Substitutions in a minibinder against an HTH hxlR-type domain-containing protein

The target was an HTH hxlR-type domain-containing protein from Thermoprotei, possibly represented by only one of its domains.

Target sequence: MYSLWEKFRKNEDYYKIIQSRWGIPILLVLKNKEKTKIYDLMMNVIGFGPRPSYKSFKDFLRKMENLGLVSIQSNVVVLTELGANLANIAEELINRVDGLIENYRGRSQEQ

Starting minibinder sequence: NDNDEAMRIIRRMMSILYRYLFTLAFIEIMAEKEIRSGGENKEEAKELLELAKELMSIIVSILFKLEEILKELEEEDDDD

Computed backbone of the complex, before any changes:
């Protein structure tokens, strides 16, 4: 049955957020700060790569809003319920990758 | 200089591989959820889970080899 593949395709846009430069950082900052103005959110994300333009950052946030991950009112950004769930998944992804790396490091080192 | 360009390429390759790791970890979570719920796709999800784990292990191995090469290139610059 091909139905698992169809579930994957339904969620393709959310996978793109996870794979993006800013998606995981934005979700994690908003998980920790609850409410953030757009500019303050951008300043917190700068430490995760090259500095974005303000316009480019706002356009990405609107993409996240169109997917139902965030809510933006009067330049204040908050996670939706769906966004908070995706932020929890993003945190779990980081922990899984870290665990795999640490496990491999233990196996590659002699005694 | 050739060492600087090589290091930039390696760092770019590692960045790409990390993104694949995140994608595969997400697939892992989705497969585990299907297995736990006992859905009609449980056996397909088990196969996908095993494949995802195998691919992630390969990618981590490649990341460690790239890290070793990067370290060697950095040590050559220090010796100069």
């Amino acid at each position: 049955m091909y139905s698992l593949w169809e579930k994957f395709r339904k969620n393709e846009d959310y996978y793109k957020i996870i794979q993006s430069r800013w998606g995981i950082p934005i979700l994690l900052v908003l998980k920790n700060k609850e409410k953030t103005k757009i500019y303050d959110l951008m300043m917190n994300v700068i430490g995760f790569g090259p500095r974005p333009s303000y316009k480019s950052f706002k356009d990405f946030l609107r993409k996240m809003e169109n997917l139902g991950l965030v809510s933006i009112q009067s330049n204040v950004v908050v996670l939706t319920e769906l966004g908070a769930n995706l932020a929890n998944i993003a945190e779990e992804l980081i922990n899984r990758v870290d665990g795999l790396i640490e496990n491999y490091r233990g196996r590659s080192q002699e005694q | 200089n050739d060492n600087d360009e090589a290091m930039r390429i390696i760092r770019r390759m590692m960045s790409i591989l990390y993104r694949y790791l995140f994608t595969l970890a997400f697939i892992e979570i989705m497969a585990e959820k299907e297995i736990r719920s006992g859905g009609e796709n449980k056996e397909e999800a088990k196969e996908l889970l095993e494949l995802a784990k195998e691919l992630m292990s390969i990618i981590v191995s490649i990341l460690f080899k790239l890290e070793e090469i990067l370290k060697e290139l950095e040590e050559e610059d220090d010796d100069d």

Nothing was measured: every structure was predicted, and every statement about binding was inferred from those models.

Round 1. Phe26Arg, in the binder's first helix, was computed to be unfavorable. Neither the starting design nor the variant could be placed reliably on the target, so no particular contact could account for the result. The substitution exchanged a hydrophobic ring for a flexible, charged side chain that is costly to bury. The starting design remained the template, the best design so far and the basis for the next round.

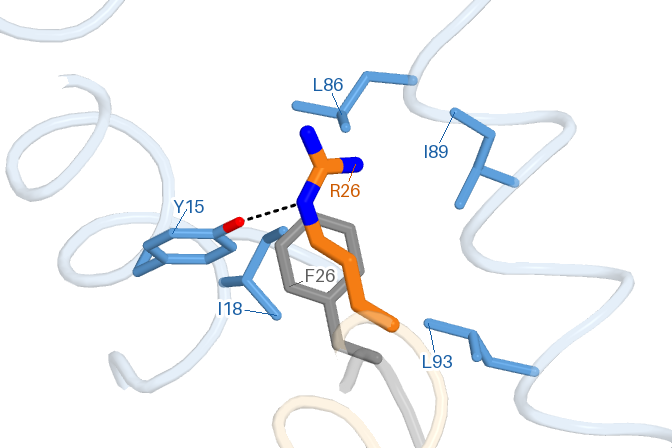
Phe26Arg near target Tyr15, Ile18, Leu86, Ile89 and Leu93, with the old side chain in gray, the new one in orange and target residues in blue. Here and below, any dashes link polar atoms that lie close in one sampled model; the description keeps to bonds found in a majority of the models.

Round 2. Ala25Val/Phe26Val/Met56Tyr was predicted to destabilize the complex. It placed adjacent valines in the first helix and an aromatic ring in the second. Valine branches close to the backbone and favors helices less than alanine, which may have mattered, but the binding mode stayed uncertain and no substitution could be singled out. All were discarded.

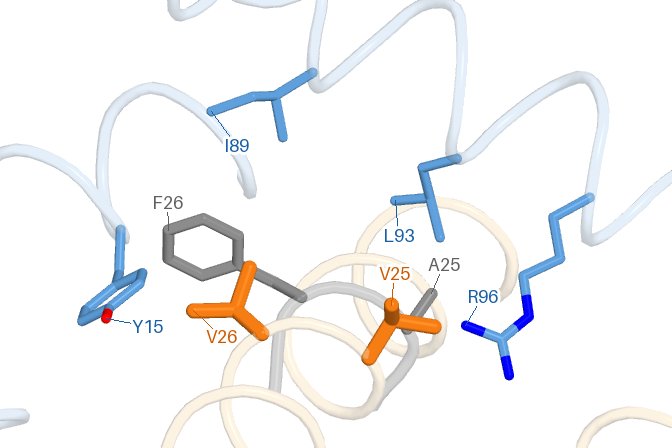
Ala25Val and Phe26Val with target Tyr15, Ile89, Leu93 and Arg96.

Round 3. With Phe26Leu, the prediction was essentially unchanged. The binder still lacked a well-defined position on the target. Since leucine was tolerated where arginine had not been, position 26 seemed to prefer a hydrophobic side chain, although there were no dependable contacts to confirm this. The template kept phenylalanine.

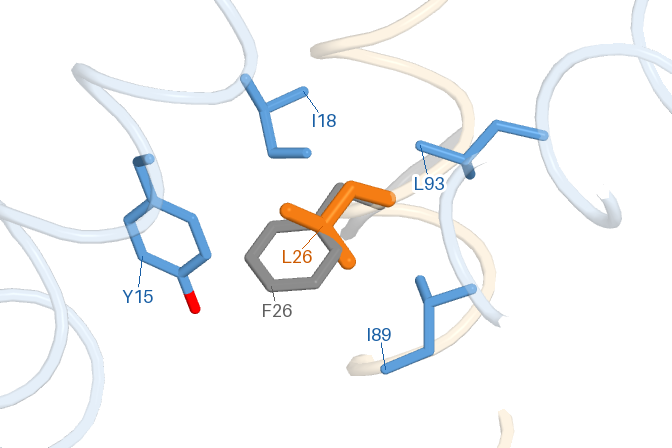
Phe26Leu with target Tyr15, Ile18, Ile89 and Leu93.

Round 4. The second-helix substitution Glu44Thr was computed to be unfavorable and was dropped. It removed a negative charge and introduced a short, branched residue less suited to a helix. With both models uncertain about where the binder sat, the cause remained open.

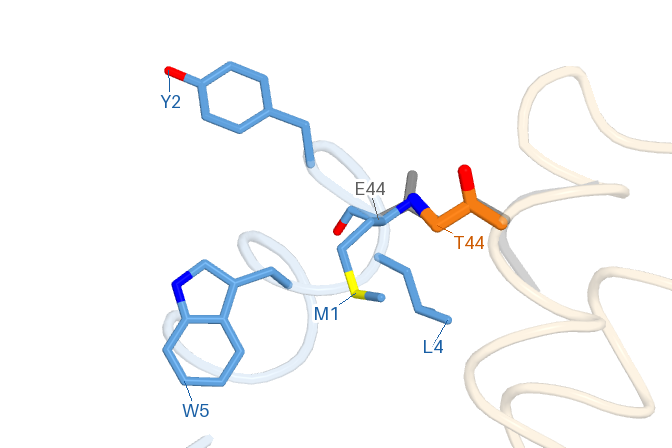
Glu44Thr with target Met1, Tyr2, Leu4 and Trp5.

Round 5. Phe64Val, farther along the second helix, was predicted to stabilize the complex. A credible binding mode now emerged, with Val64 resting against target Tyr104. A compact hydrophobic side chain may have let the helix settle beside the tyrosine ring where phenylalanine was too bulky, although the earlier model was too uncertain to show a clash. This variant became the template.

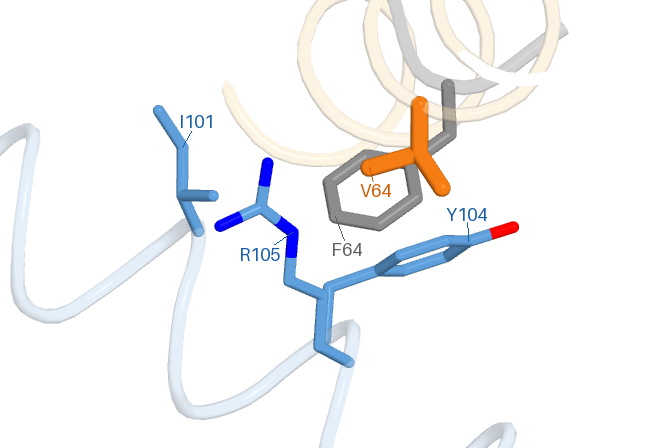
Phe64Val with target Ile101, Tyr104 and Arg105.

Round 6. Glu67Gln was computed to be neutral. In the binder's second helix, Glu67 had formed a salt bridge with target Arg105, and the similarly sized glutamine formed a hydrogen bond with the same arginine. A polar partner apparently sufficed here even without a charge. Glu67 was retained.

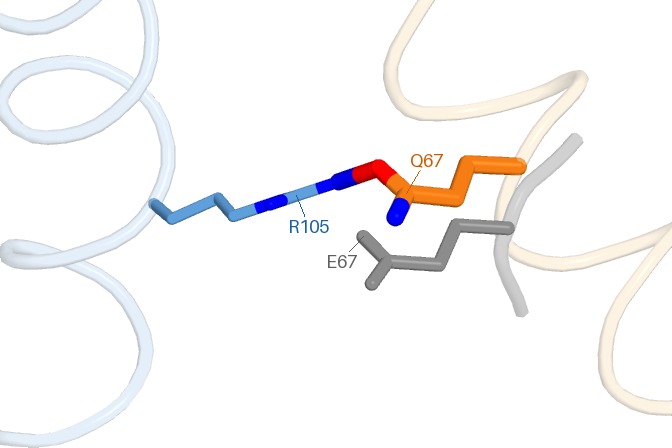
Glu67Gln with target Arg105.

Round 7. After Met56Ile, the modelled interface was about as good as before. Both side chains lay against target Leu100 from the second helix, suggesting that either hydrophobic shape could serve. Elsewhere, binder Phe26 lost contact with target Leu93, with no evident net cost. The substitution was not adopted.

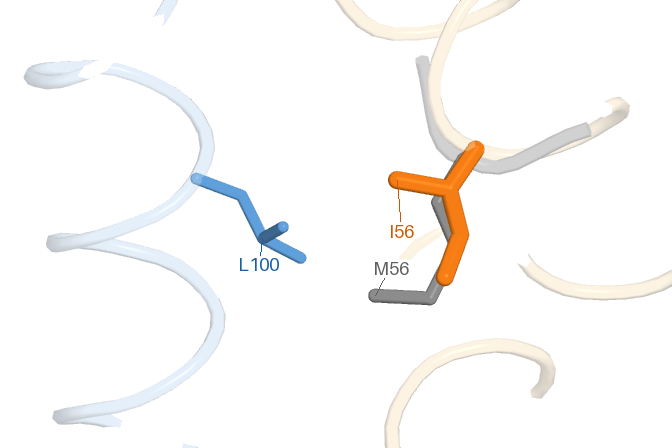
Met56Ile with target Leu100.

Round 8. Arg19Glu was predicted to destabilize the complex. Arg19, in the binder's first helix, had only grazed target Gln19, yet with glutamate the binding mode became uncertain again. So marginal a contact did not explain the outcome, and the charge reversal may instead have disturbed interactions within the binder. The template kept Arg19.

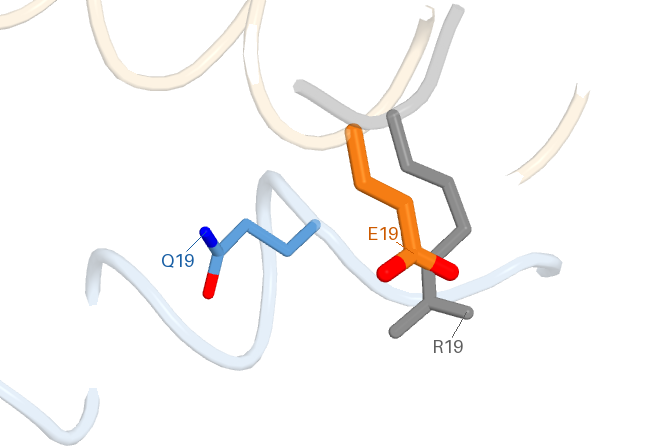
Arg19Glu with target Gln19.

Round 9. The modelled interface deteriorated with Asn41Gly/Glu44His/Ser61Asn. In the template, the binder's loop residue Asn41 had hydrogen-bonded to target Ser3. In the second helix, Glu44 had lain against target Met1 and hydrogen-bonded to its backbone, while Ser61 had touched target Tyr104. The variant had no reliable placement. Glycine cannot make a side-chain hydrogen bond, but the other substitutions could equally have been responsible, and the set was discarded.

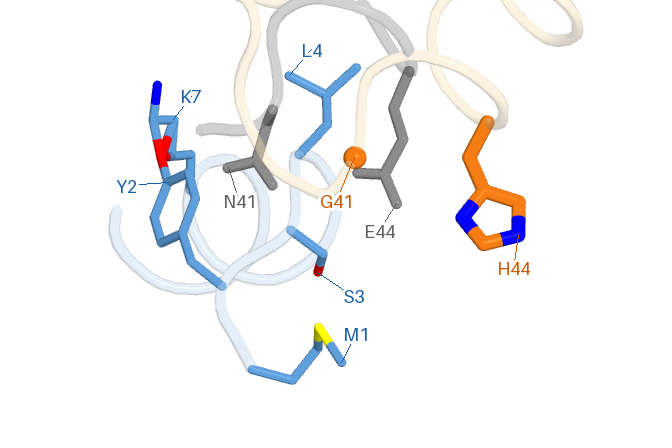
Asn41Gly and Glu44His with target Met1, Tyr2, Ser3, Leu4 and Lys7.

Round 10. Leu21Gln/Phe22Tyr/Glu28Asp, all in the first helix, was computed to be strongly unfavorable. Binder Leu21 had covered target Val97, Phe22 had nestled against target Leu93, Ile94 and Val97, and Glu28 had formed a salt bridge with target Arg96. The variant lost its defined binding mode. Bringing an amide and a hydroxyl to a hydrophobic patch was plausibly costly, as was shortening the acid that reached the arginine, but these effects could not be separated. The template stood.

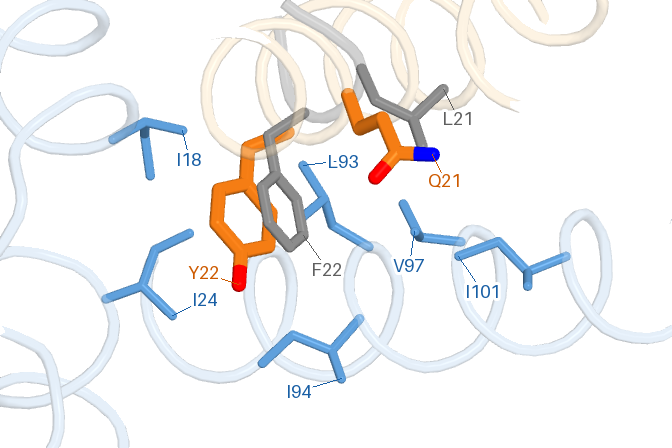
Leu21Gln and Phe22Tyr with target Ile18, Ile24, Leu93, Ile94, Val97 and Ile101.

Round 11. Leu21Val/Glu32Asn/Glu34Lys was predicted to destabilize the complex and was set aside. In the template's first helix, Leu21 had contacted target Val97, while Glu32 and Glu34 had made salt bridges with target Arg96 and Lys7, respectively. The variant could not be positioned with confidence. It shortened a hydrophobic side chain, neutralized one acid and reversed the charge of another, any of which might have contributed.

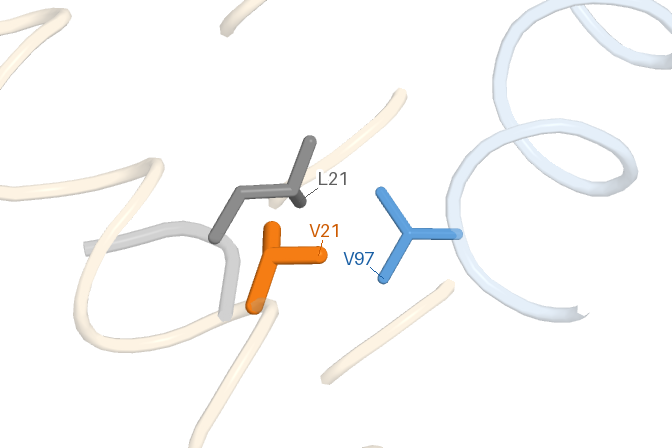
Leu21Val with target Val97.

Round 12. With Phe22Leu, the modelled interface improved greatly. Leucine kept the first helix's contacts with target Leu93, Ile94 and Val97 and also reached target Ile24. Nearby, binder Tyr18 gained packing against target Val97 and a hydrogen bond to target Asp98, although binder Arg19 came close to the like-charged target Arg21. A smaller, branched side chain probably fitted this aliphatic pocket better than a flat ring and allowed the surrounding helix to seat more closely. Leu22 entered the template.

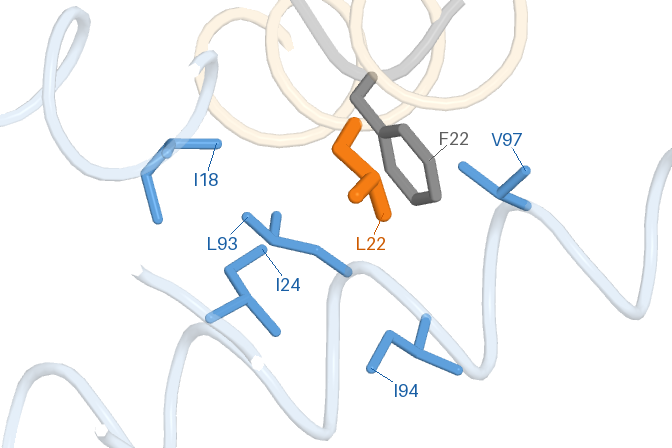
Phe22Leu with target Ile18, Ile24, Leu93, Ile94 and Val97.

Round 13. Ser57Asn made no appreciable difference to the prediction. The second-helix serine had no persistent contact with the target, and asparagine merely brushed target Leu100. A small polar residue at the rim of the interface seemed to offer little to that hydrophobic side chain. The template was left as it was.

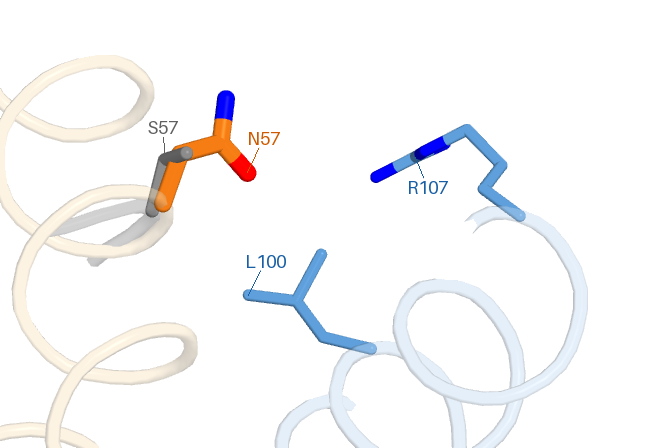
Ser57Asn with target Leu100 and Arg107.

Round 14. Leu63Ile, also in the second helix, was computed to be neutral. Leucine's faint contact with target Ile101 disappeared, suggesting that it had contributed little. Binder Arg19 also no longer sat close to target Arg21, but relieving that possible repulsion brought no net benefit. Leu63 stayed.

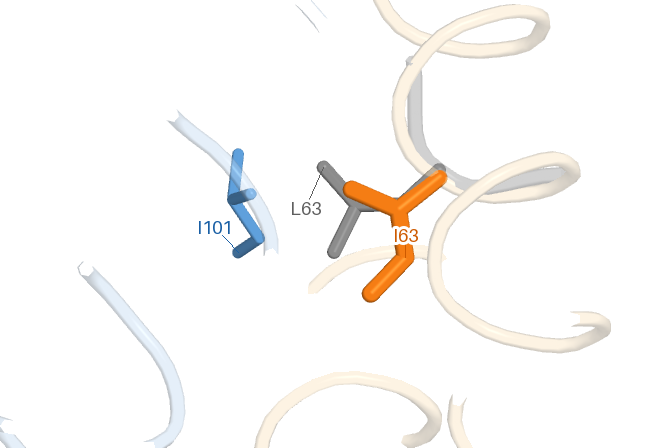
Leu63Ile with target Ile101.

Round 15. Ile27Met was computed to be favorable. From the first helix, isoleucine had only skimmed target Phe8, whereas methionine packed against target Tyr15. Its longer, flexible chain and polarizable sulfur suit aromatic rings, which probably accounted for the gain. The improvement came even though binder Glu34 and Asn41 lost contact with target Leu4. Met27 was carried forward.

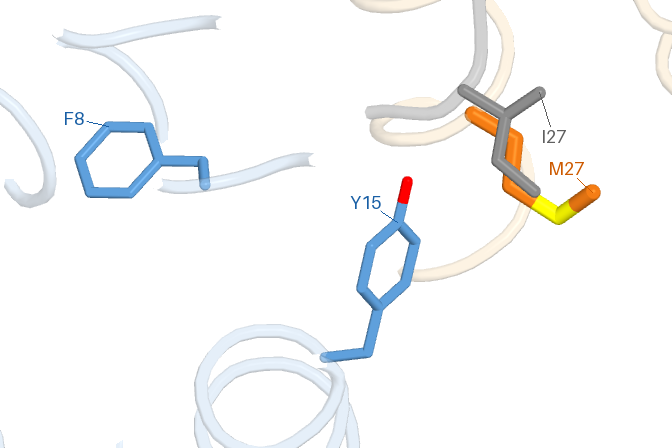
Ile27Met with target Phe8 and Tyr15.

Round 16. Glu47Arg/Ser57Asn/Ser61Asp, all in the second helix, was predicted to destabilize the complex severely. Position 47 had no lasting target contact before or after, and Asn57 again just brushed target Leu100. Asp61 kept serine's contact with target Tyr104 and added a hydrogen bond to it. Binder Asn41 gained a hydrogen bond to the backbone of target Met1 and contact with target Leu4, but binder Leu22 lost target Ile24. Because Ser57Asn alone had been neutral, the charge changes were the likelier causes, perhaps through partial burial of Asp61 or a shift in the binder's seating. The contacts did not settle this, and the template was retained.

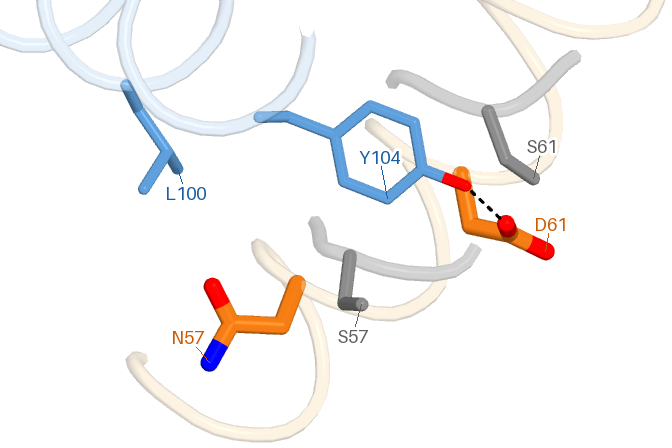
Ser57Asn and Ser61Asp with target Leu100 and Tyr104.

Round 17. The modelled interface improved with Ile29Leu/Arg36Ala/Ser57Asn. In the first helix, Ile29 had lain against target Glu92 and Leu93, whereas Leu29 met target Ile89. Position 36 made no consistent target contact in either form, and Asn57 remained at the fringe of target Leu100. Binder Glu34 gained packing on target Trp5 while approaching the like-charged target Glu6. Leucine's hydrophobic partner and alanine's preference for helices were both plausible benefits, but neither substitution was tested alone. The whole set passed into the template.

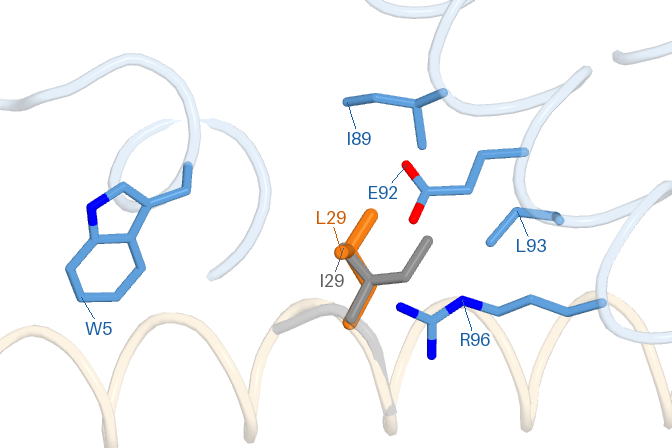
Ile29Leu with target Trp5, Ile89, Glu92, Leu93 and Arg96.

Round 18. Arg12Ile/Asn57Trp/Ser61Trp left the predicted stability about the same. In the first helix, Ile12 lost arginine's glancing contact with target Pro50. In the second, Trp57 packed against target Leu100 and Tyr104, going beyond asparagine's light touch, and Trp61 met Tyr104 as serine had. Binder Leu29 gained contact with target Trp5 as Glu34 lost it, and binder Arg19 was no longer near target Arg21. This edge evidently had room for large rings, but the combination offered no net advantage and was not kept.

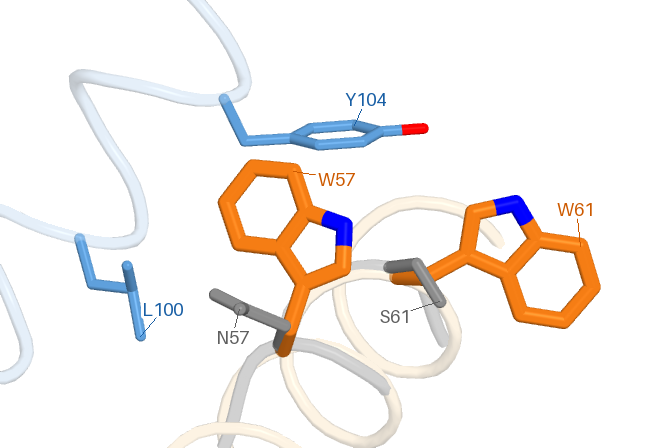
Asn57Trp and Ser61Trp with target Leu100 and Tyr104.

Round 19. Leu22Trp was computed to be highly unfavorable. Tryptophan still contacted target Ile24, Ile94 and Val97 but lost Leu93. Along the same binder helix, Tyr18 lost its hydrogen bond to target Asp98, Leu29 moved from target Ile89 to Glu92 and Leu93, Thr23 met target Tyr15, and Arg19 drew away from target Arg21. These widespread changes suggested that the ring was too large for the pocket and displaced the helix, consistent with leucine's earlier advantage over phenylalanine. Leu22 was retained.

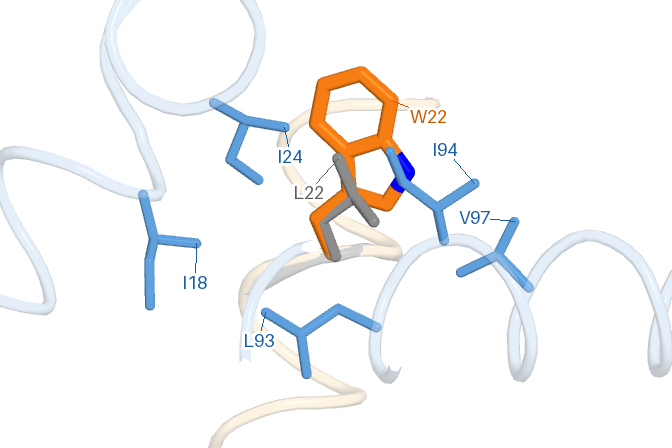
Leu22Trp with target Ile18, Ile24, Leu93, Ile94 and Val97.

The best design overall was the template from round 17, carrying Phe22Leu/Ile27Met/Ile29Leu/Arg36Ala/Ser57Asn/Phe64Val. It was predicted to be far better than the starting design, with a confidently modelled interface.

Final minibinder sequence: NDNDEAMRIIRRMMSILYRYLLTLAFMELMAEKEIASGGENKEEAKELLELAKELMNIIVSILVKLEEILKELEEEDDDD

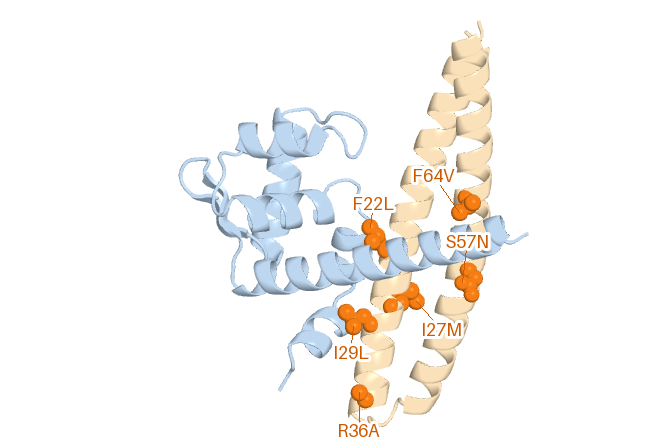
The whole final complex, with the target in pale blue, the binder in pale orange and side chains that differ from the start as orange spheres.

The predictions favored a binder whose first helix laid well-fitted hydrophobic side chains across the target. The clearest preference was at binder position 22, where leucine suited the pocket of target Ile24, Leu93, Ile94 and Val97. Beside it, binder Leu21 and Ala25 covered target Val97 and Leu93, and Phe26 spanned target Phe8, Tyr15, Ile18, Ile89 and Leu93. A flexible methionine was favored at position 27, against target Tyr15. Binder Leu29 on target Ile89 and Met30 on target Trp5, Phe8 and Arg9 extended this surface. The second helix covered target Leu100, Ile101 and Tyr104 through Met56, Val60, Ser61 and Val64, with compact valine preferred to phenylalanine at position 64.

Polar contacts bordered this modelled core. Binder Tyr18 hydrogen-bonded to target Asp98, and binder Arg19 and Thr23 to target Gln19. Binder Glu28 and Glu32 paired with target Arg96, while position 67 could meet target Arg105 with either glutamate or glutamine.

The predictions argued against aromatic bulk at binder positions 22 and 64, arginine at 26 and glutamate at 19. Less certainly, because the substitutions came in groups, they also discouraged a polar or shorter residue at 21, changes to the acids facing target Arg96, and asparagine or aspartate at 61. Extra bulk or hydrogen bonds at the rim brought no predicted gain in the combinations tried, and what the models favored most was a close hydrophobic fit at the center.